# Reading a nanobody interface, side chain by side chain

The target is a DUF1871 domain-containing protein from Acinetobacter, possibly just one domain of it: MNTEDKSDFFIHQLHEILLKDWDPKNIQKKPEFEDEYDSYIEDLLDIFAEENASQTQIVELLLYIEDTLSLKPNEKRAVSVADKIWQAFEEFIS

The starting binder is a nanobody: QVQLVESGGGLVQPGRSLRLSCAASGYTGNFLFAAWYRQAPGKQRELVASILLSGETDYADSVKGRFTISRDNGKNTVYLQMNSLKPEDTAVYYCNVLFKRYWGQGTQVTVSS

Predicted complex (target, then binder):
């Protein structure tokens, strides 16, 4: 898999994780809203671009977004989703 | 708010070299993905070279051994060193970072005797 394919796959993984495993708005079965979380991919990429990127930063981001959306923050989900996101990042840089 | 500016293109004779630069303003992180694409008249845009955060690089077969992609994260700049240029390398060259989100306006490279 070339570098462009690895890049596209990583973005695809983030999209799928946010939509299928996180999904705080419960929209995954509504295909017209599949892009709803795409702006948060940019926030994740900003975390990964820092030398000090950490899984804790992802948990904090997800909880922050849930609070900003006036949703009840779900720490167990945020931790589980952050773990999947971090694993995708580790595959990307391996 | 992120702006990419390509530079370093021009008209050169076959066998000569050019170094393209892509300066990213408004961006302060490391490049997770950066790439150079090119588009010749009447052809589709094609990937020329790419570099991942890990340092892994990839090149189109037509440029392997002649072109080198590199980056300087401290200057927020991506480079393409183009050696042994051929007429077939004539194209507009575009820089891309952050997974197709940000593109420059392009810089013309013309290789002609």
């Amino acid at each position: 898999m070339n570098t462009e394919d690895k890049s596209d796959f990583f973005i695809h993984q983030l999209h799928e994780i946010l939509l299928k495993d996180w999904d705080p708005k419960n929209i995954q079965k509504k295909p017209e809203f599949e892009d709803e979380y795409d702006s948060y991919i940019e926030d994740l990429l900003d975390i990964f671009a820092e030398e000090n990127a950490s899984q804790t930063q992802i948990v904090e981001l997800l909880l922050y977004i849930e609070d900003t959306l006036s949703l009840k923050p779900n720490e167990k989900r945020a931790v589980s989703v952050a773990d999947k996101i971090w694993q995708a990042f580790e595959e990307f840089i391996s | 708010q992120v702006q990419l500016v390509e530079s370093g293109g021009g008209l050169v004779q076959p066998g000569r070299s050019l170094r393209l630069s892509c300066a990213a303003s408004g961006y302060t992180g490391n490049f997770l993905f950066a790439a150079w694409y090119r588009q010749a008249p009447g052809k589709q845009r094609e990937l020329v070279a790419s570099i991942l955060l890990s340092g892994e690089t990839d090149y189109a077969d037509s440029v392997k051994g002649r072109f080198t992609i590199s980056r300087d994260n401290g200057k927020n700049t991506v480079y393409l060193q183009m050696n042994s240029l051929k007429p077939e390398d004539t194209a507009v060259y575009y820089c891309n970072v952050l997974f197709k989100r940000y593109w420059g306006q392009g810089t013309q490279v013309t290789v002609s005797s």

The site is largely helical. The target's Thr3, Glu4, Lys6 and Ser7 form a polar stretch beside a hydrophobic patch that includes Leu45, Phe48, Ala49 and Phe92, with acidic Glu42 nearby. All three binder loops, CDR1 to CDR3, make contact.

Every structure and binding effect here is a model prediction, and experiments might show otherwise. Each candidate is compared with the baseline, the best design so far. Numbering is sequential along each chain, with no antibody scheme.

## The loops and their footholds

Would Gly29Arg + Thr57Gly bind less well than the baseline? Yes, far less well, the model predicts. Binder Gly29 in CDR1 only grazes target Ala49, as Thr57 in CDR2 grazes target Thr3, and the candidate cannot be placed reliably. Such faint contacts explain little. Removing one glycine and adding another may disturb the shapes of the loops.

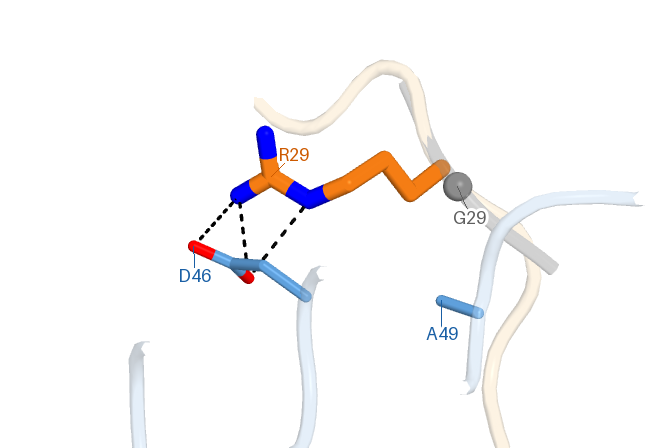
Gly29Arg near target Asp46 and Ala49, with the old side chain gray, the new one orange and target residues blue. These views use one predicted model apiece and draw its polar contacts as dashes; the discussion ignores those that don't recur across predictions.

Is Leu52Thr + Glu56Trp enhancing, neutral or detrimental? Strongly detrimental to predicted affinity. In CDR2, Leu52 rests against target Thr3, Lys6 and Phe92, while Glu56 forms a salt bridge with that lysine. The candidate's position is uncertain. Threonine offers less hydrophobic reach and tryptophan adds considerable bulk, so either could be responsible.

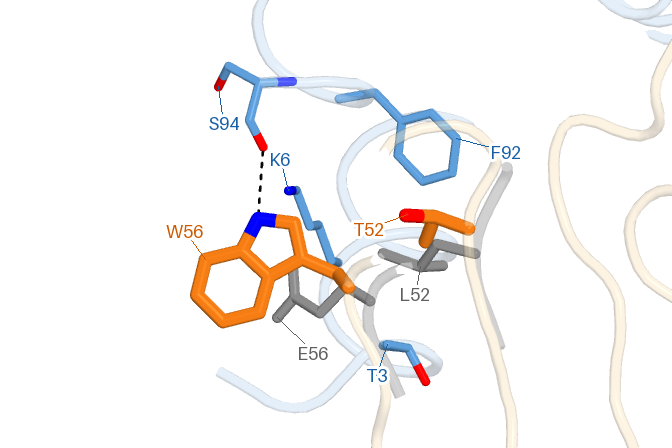
Leu52Thr + Glu56Trp with target Thr3, Lys6 and Phe92.

What does Leu32Thr + Phe99Leu do to affinity? Computed affinity falls steeply. Leu32 in CDR1 covers target Leu45, Phe48 and Ala49, and Phe99 in CDR3 spans target Ser7, Ile11, Leu45 and Phe92. No dependable complex emerges. Shrinking both side chains probably leaves the hydrophobic patch poorly filled.

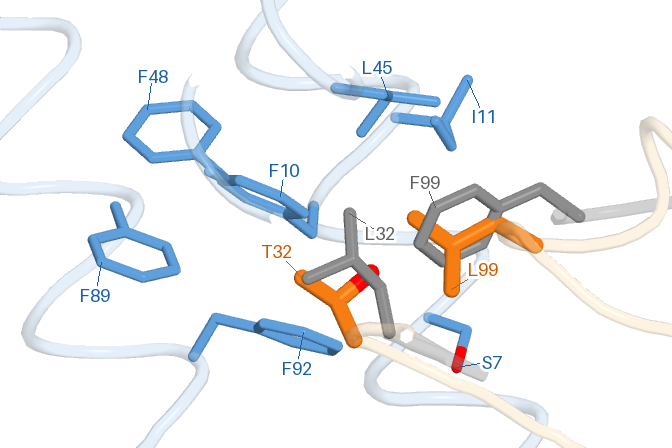
Leu32Thr + Phe99Leu with target Phe10, Leu45, Phe48 and Phe92.

Does Phe33Pro + Asp58Tyr affect binding? It seems to: predicted binding weakens. Phe33 in CDR1 lies against target Ser7, and Asp58 in CDR2 against target Thr3. The model cannot settle where the candidate sits. Proline removes an aromatic face and constrains the backbone, while tyrosine may crowd its neighbors.

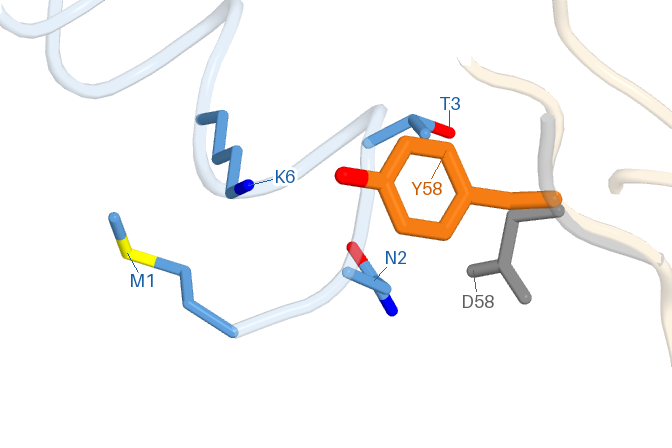
Asp58Tyr, overlaid on the earlier design's position, near target Asn2, Thr3 and Lys6.

Would Leu32Ile + Ser54Gly bind less well? Yes, by a wide margin in the prediction. Binder Leu32 sits on the hydrophobic patch and Ser54, in CDR2, touches target Ile93. The new contacts are uncertain. Isoleucine is as hydrophobic as leucine but branches closer to the backbone, so shape may matter here, although glycine could also loosen CDR2.

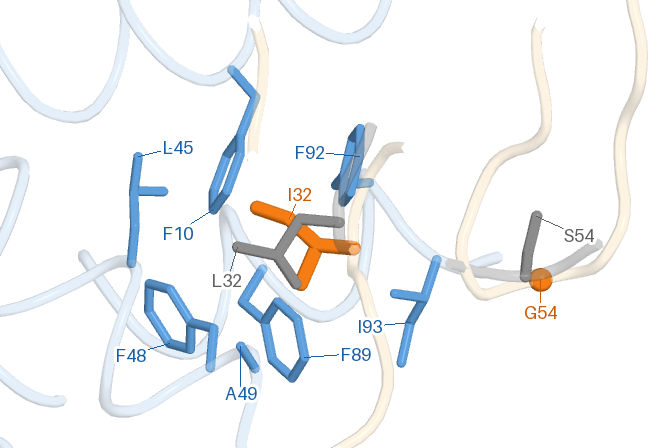
Leu32Ile + Ser54Gly with target Leu45, Phe48, Ala49 and Ile93.

## CDR1 and CDR3

How should we classify Thr28Lys + Tyr102Arg? As strongly enhancing in the model, and it becomes the baseline. Neither Thr28 in CDR1 nor Tyr102 in CDR3 touches the target consistently. Afterward, Lys28 just brushes target Ala49 and Arg102 still has no stable partner, so contacts do not explain the gain. Added positive charge may suit this acidic target.

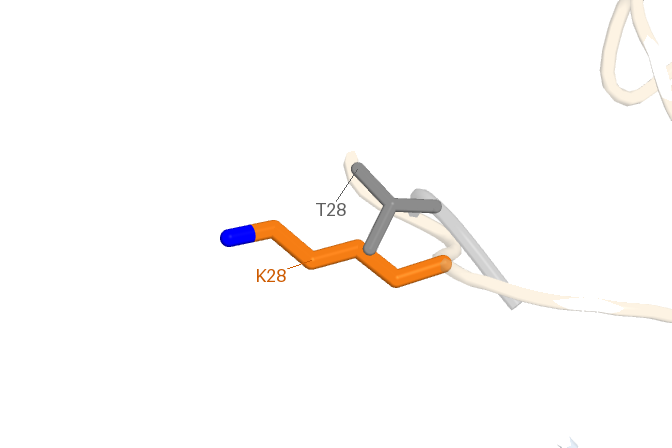
Thr28Lys, with no target residue close enough to draw.

How does affinity respond to Phe33Tyr + Phe99Arg? It is predicted to drop sharply. In the new baseline, Phe33 meets target Glu4 and Ser7, and Phe99 meets target Ser7, Phe10, Ile11, Leu45 and Phe92. The candidate has no trustworthy placement. Burying arginine's charge among those hydrophobic residues is probably costly, though tyrosine's hydroxyl may contribute.

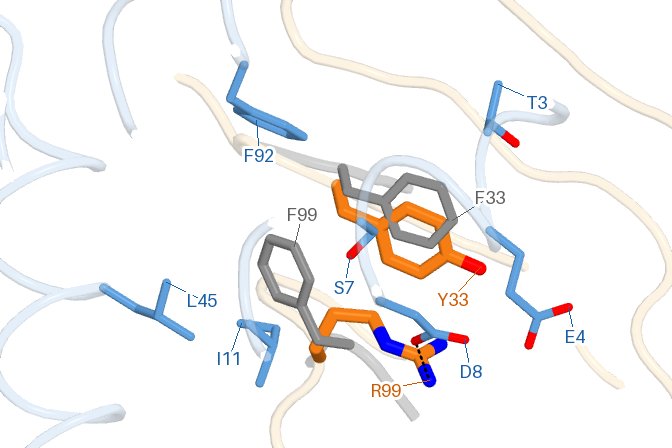
Phe33Tyr + Phe99Arg with target Glu4, Ser7, Ile11, Leu45 and Phe92.

Does Phe33Trp + Lys100Pro change binding? Apparently so: modelled binding weakens greatly. Trp33 keeps phenylalanine's contacts and adds packing and a hydrogen bond with target Thr3. In CDR3, Lys100's salt bridges to target Glu4 and Asp8 give way to Pro100's faint touch on target Glu42. The binder shifts, its Arg101 pairs with target Asp8, and its framework Leu47 leaves target Glu4. The larger ring or the rigid proline may force a poorer overall fit.

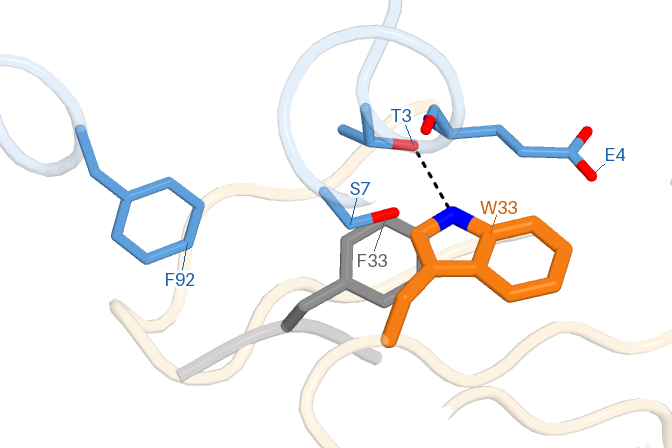
Phe33Trp with target Thr3, Glu4, Ser7 and Phe92.

Would Asn30Thr + Arg101Ile bind less well than the baseline? Yes, the prediction is weaker. In CDR1, Thr30 preserves asparagine's backbone hydrogen bond to target Ala49. In CDR3, Ile101 still touches target Glu42 but loses arginine's salt bridge to it and hydrogen bond to the target's Asp38 backbone. Binder Leu32 also trades target Leu45 and Phe92 for Phe89, and binder Leu53 gains target Ile93. The lost polar links are a plausible cause.

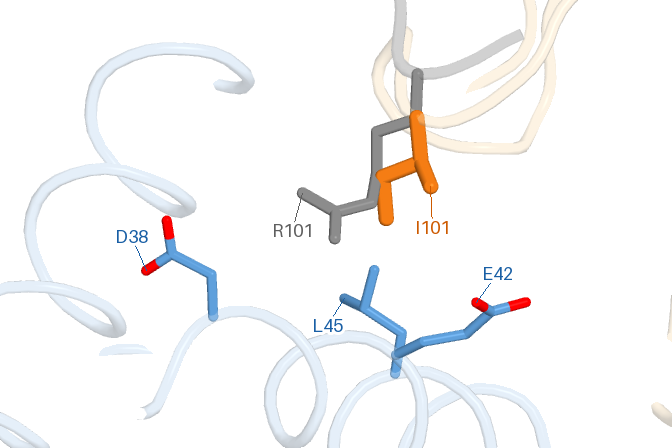
Arg101Ile with target Asp38, Glu42 and Leu45.

## Along the target's N-terminal helix

Is Ser50Ile + Lys100Gly enhancing, neutral or detrimental? Enhancing, by prediction, and both substitutions enter the baseline. In CDR2, Ser50's hydrogen bond to target Thr3 becomes packing by Ile50, and binder Glu56 now hydrogen-bonds to that threonine. Gly100 gives up both of lysine's salt bridges. Binder Tyr37 and Phe33 also lose target Glu4, and Leu32 loses target Phe92.

So the lysine's bridges are dispensable here, and their loss alone seems unlikely to explain the proline result. Isoleucine may suit threonine's methyl group, or glycine may relax CDR3.

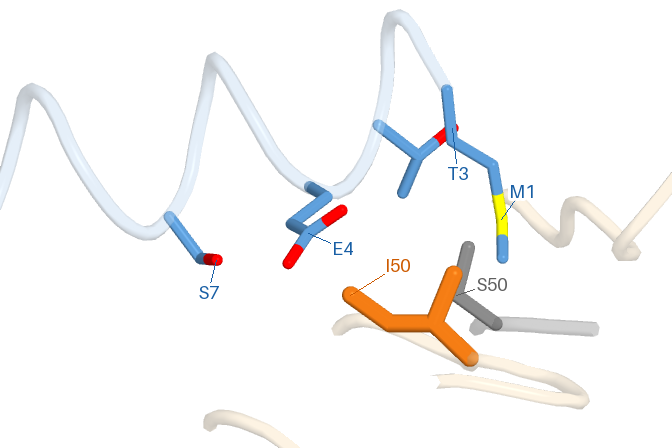
Ser50Ile with target Thr3, Glu4 and Ser7.

What does Phe33Tyr + Phe99Arg do on this new baseline? Expected affinity again falls steeply. Binder Phe33 now touches only target Ser7, while Phe99 retains its broad hydrophobic seat. The candidate again cannot be positioned with confidence, which suggests that the changes at binder positions 50 and 100 do nothing to accommodate this pair.

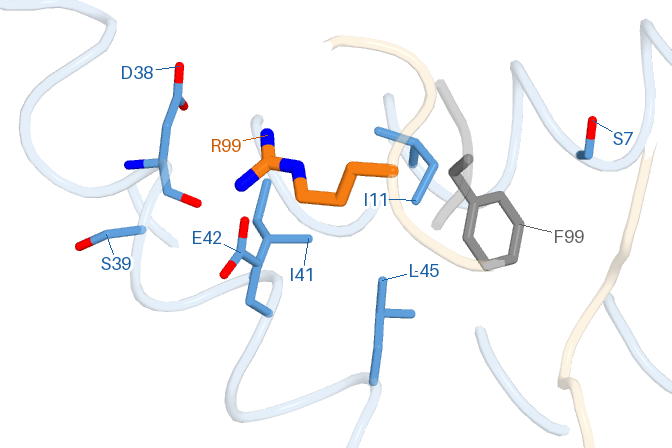
Phe99Arg, overlaid on the earlier design's position, near target Ser7, Ile11, Glu42 and Leu45.

Does Phe99Arg + Arg101Lys affect binding? It seems to: predicted binding is much weaker, and no reliable arrangement emerges. Binder Arg101 ordinarily links the target's Asp38 backbone, Ile41 and Glu42. Lysine keeps the charge but offers fewer hydrogen-bonding options. Since Phe33 is untouched this time, suspicion grows around the recurring Phe99Arg.

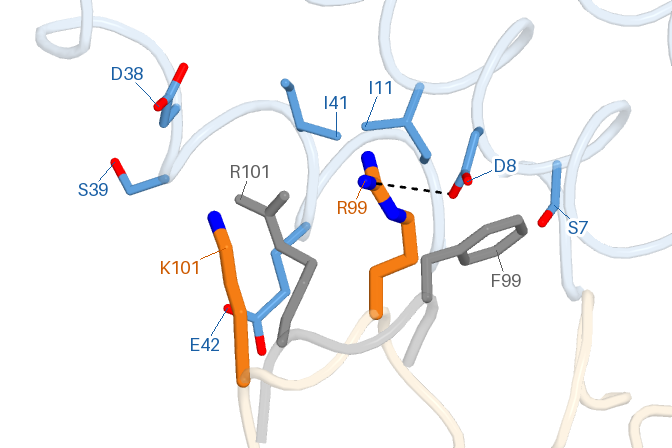
Phe99Arg + Arg101Lys with target Asp8, Ile11, Asp38, Ile41 and Glu42.

Would Asn30Arg + Phe99Arg bind less well? Yes, far less well in the model. Arg30 keeps the backbone link to target Ala49, adds hydrogen bonds to the target backbone at Phe48, Ala49 and Glu50, and lies against target Ala49 and Glu51. Arg99 retains target Ser7 and Ile11 and forms a salt bridge with Asp8, but abandons Phe10, Leu45 and Phe92. Binder Leu53 gains target Ile93, while Arg101 loses its bond to target Asp38. New polar contacts apparently cannot repay the lost hydrophobic packing.

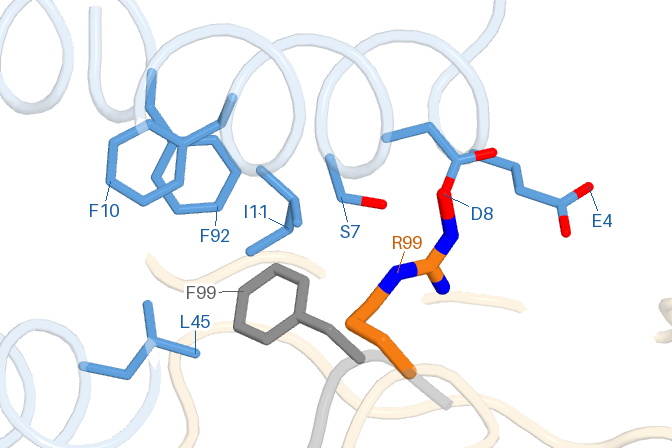
Phe99Arg with target Ser7, Asp8, Phe10, Ile11, Leu45 and Phe92.

## Around the hydrophobic patch

Where does Asn30Leu + Glu56Leu fall: enhancing, neutral or detrimental? Enhancing for computed affinity, so the baseline takes both. Leu30 keeps the backbone hydrogen bond to target Ala49 and adds contact with target Glu51. Leu56 stays against target Thr3, giving up glutamate's hydrogen bond there and its salt bridge to target Lys6. Exposed polar bonds compete with water and may be worth less than the packing, or shedding a negative charge may help.

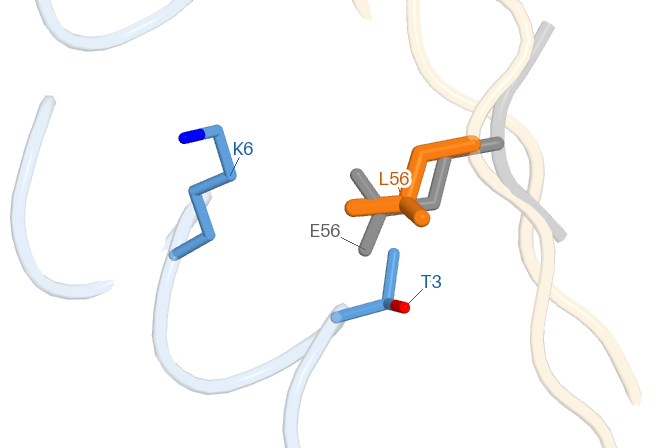
Glu56Leu with target Thr3 and Lys6.

What happens to affinity with Leu52Glu + Asp58Val? The model predicts a large decrease and leaves the complex uncertain. In the baseline, binder Leu52 touches target Thr3, Lys6 and Phe92, and Asp58 touches target Thr3. Glutamate might seem a natural partner for the lysine, but it would also put a charge beside an aromatic ring. As with threonine, losing leucine's hydrophobic surface may hurt, though valine's share is unknown.

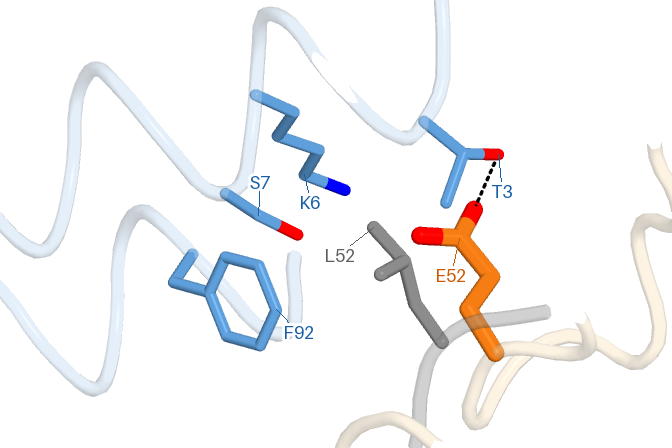
Leu52Glu with target Thr3, Lys6, Ser7 and Phe92.

Does Lys28Gly + Leu32Val alter binding? It appears to: predicted binding weakens greatly, with no secure placement. Binder Lys28 only skims target Ala49, whereas Leu32 covers target Leu45, Phe48 and Ala49. Valine, like threonine and isoleucine, branches next to the backbone and may fit this patch poorly. Losing the lysine's charge could also count.

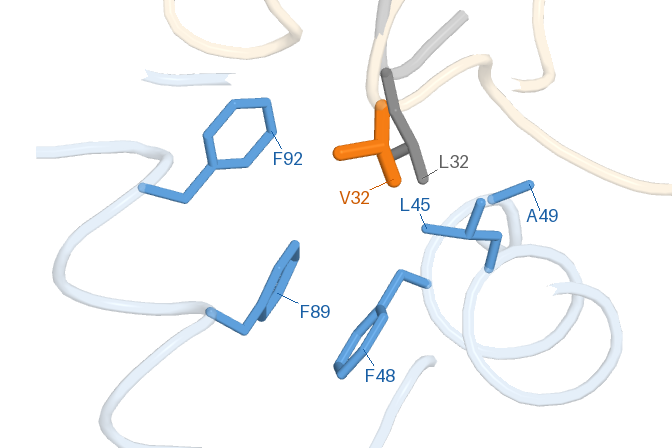
Leu32Val with target Leu45, Phe48, Ala49, Phe89 and Phe92.

## What this target wants

The best design carries Thr28Lys + Asn30Leu + Ser50Ile + Glu56Leu + Lys100Gly + Tyr102Arg: QVQLVESGGGLVQPGRSLRLSCAASGYKGLFLFAAWYRQAPGKQRELVAIILLSGLTDYADSVKGRFTISRDNGKNTVYLQMNSLKPEDTAVYYCNVLFGRRWGQGTQVTVSS

It is predicted to bind far better than the start, with a confidently modelled interface in which binder Arg102 now joins Arg101 in forming salt bridges to target Glu42.

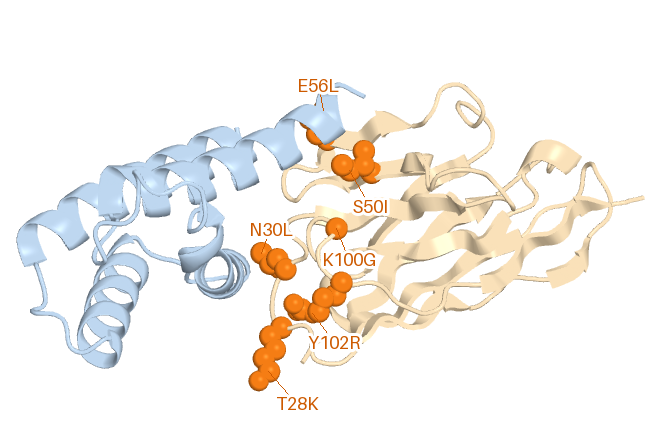
The final complex, target pale blue and binder pale orange, with side chains that differ from the start as orange spheres.

Because substitutions came in pairs, each position's role is an inference. The predictions favor a hydrophobic center on the binder: Phe99 reaching target Phe10, Ile11, Leu45 and Phe92, Leu32 covering target Leu45, Phe48 and Ala49, and Leu52 beside target Phe92, with Phe33 retained against target Ser7.

Around that center, they favor aliphatic side chains at binder positions 50 and 56 against target Thr3, and leucine at 30 with its backbone bonded to target Ala49. They also favor flexible glycine at 100, lysine at 28, and arginines at 101 and 102 facing target Glu42.

They disfavor charge at binder positions 52 and 99, branching near the backbone at 32, and proline at 33 or 100. Above all, they argue against trading the central hydrophobic packing for extra hydrogen bonds and salt bridges.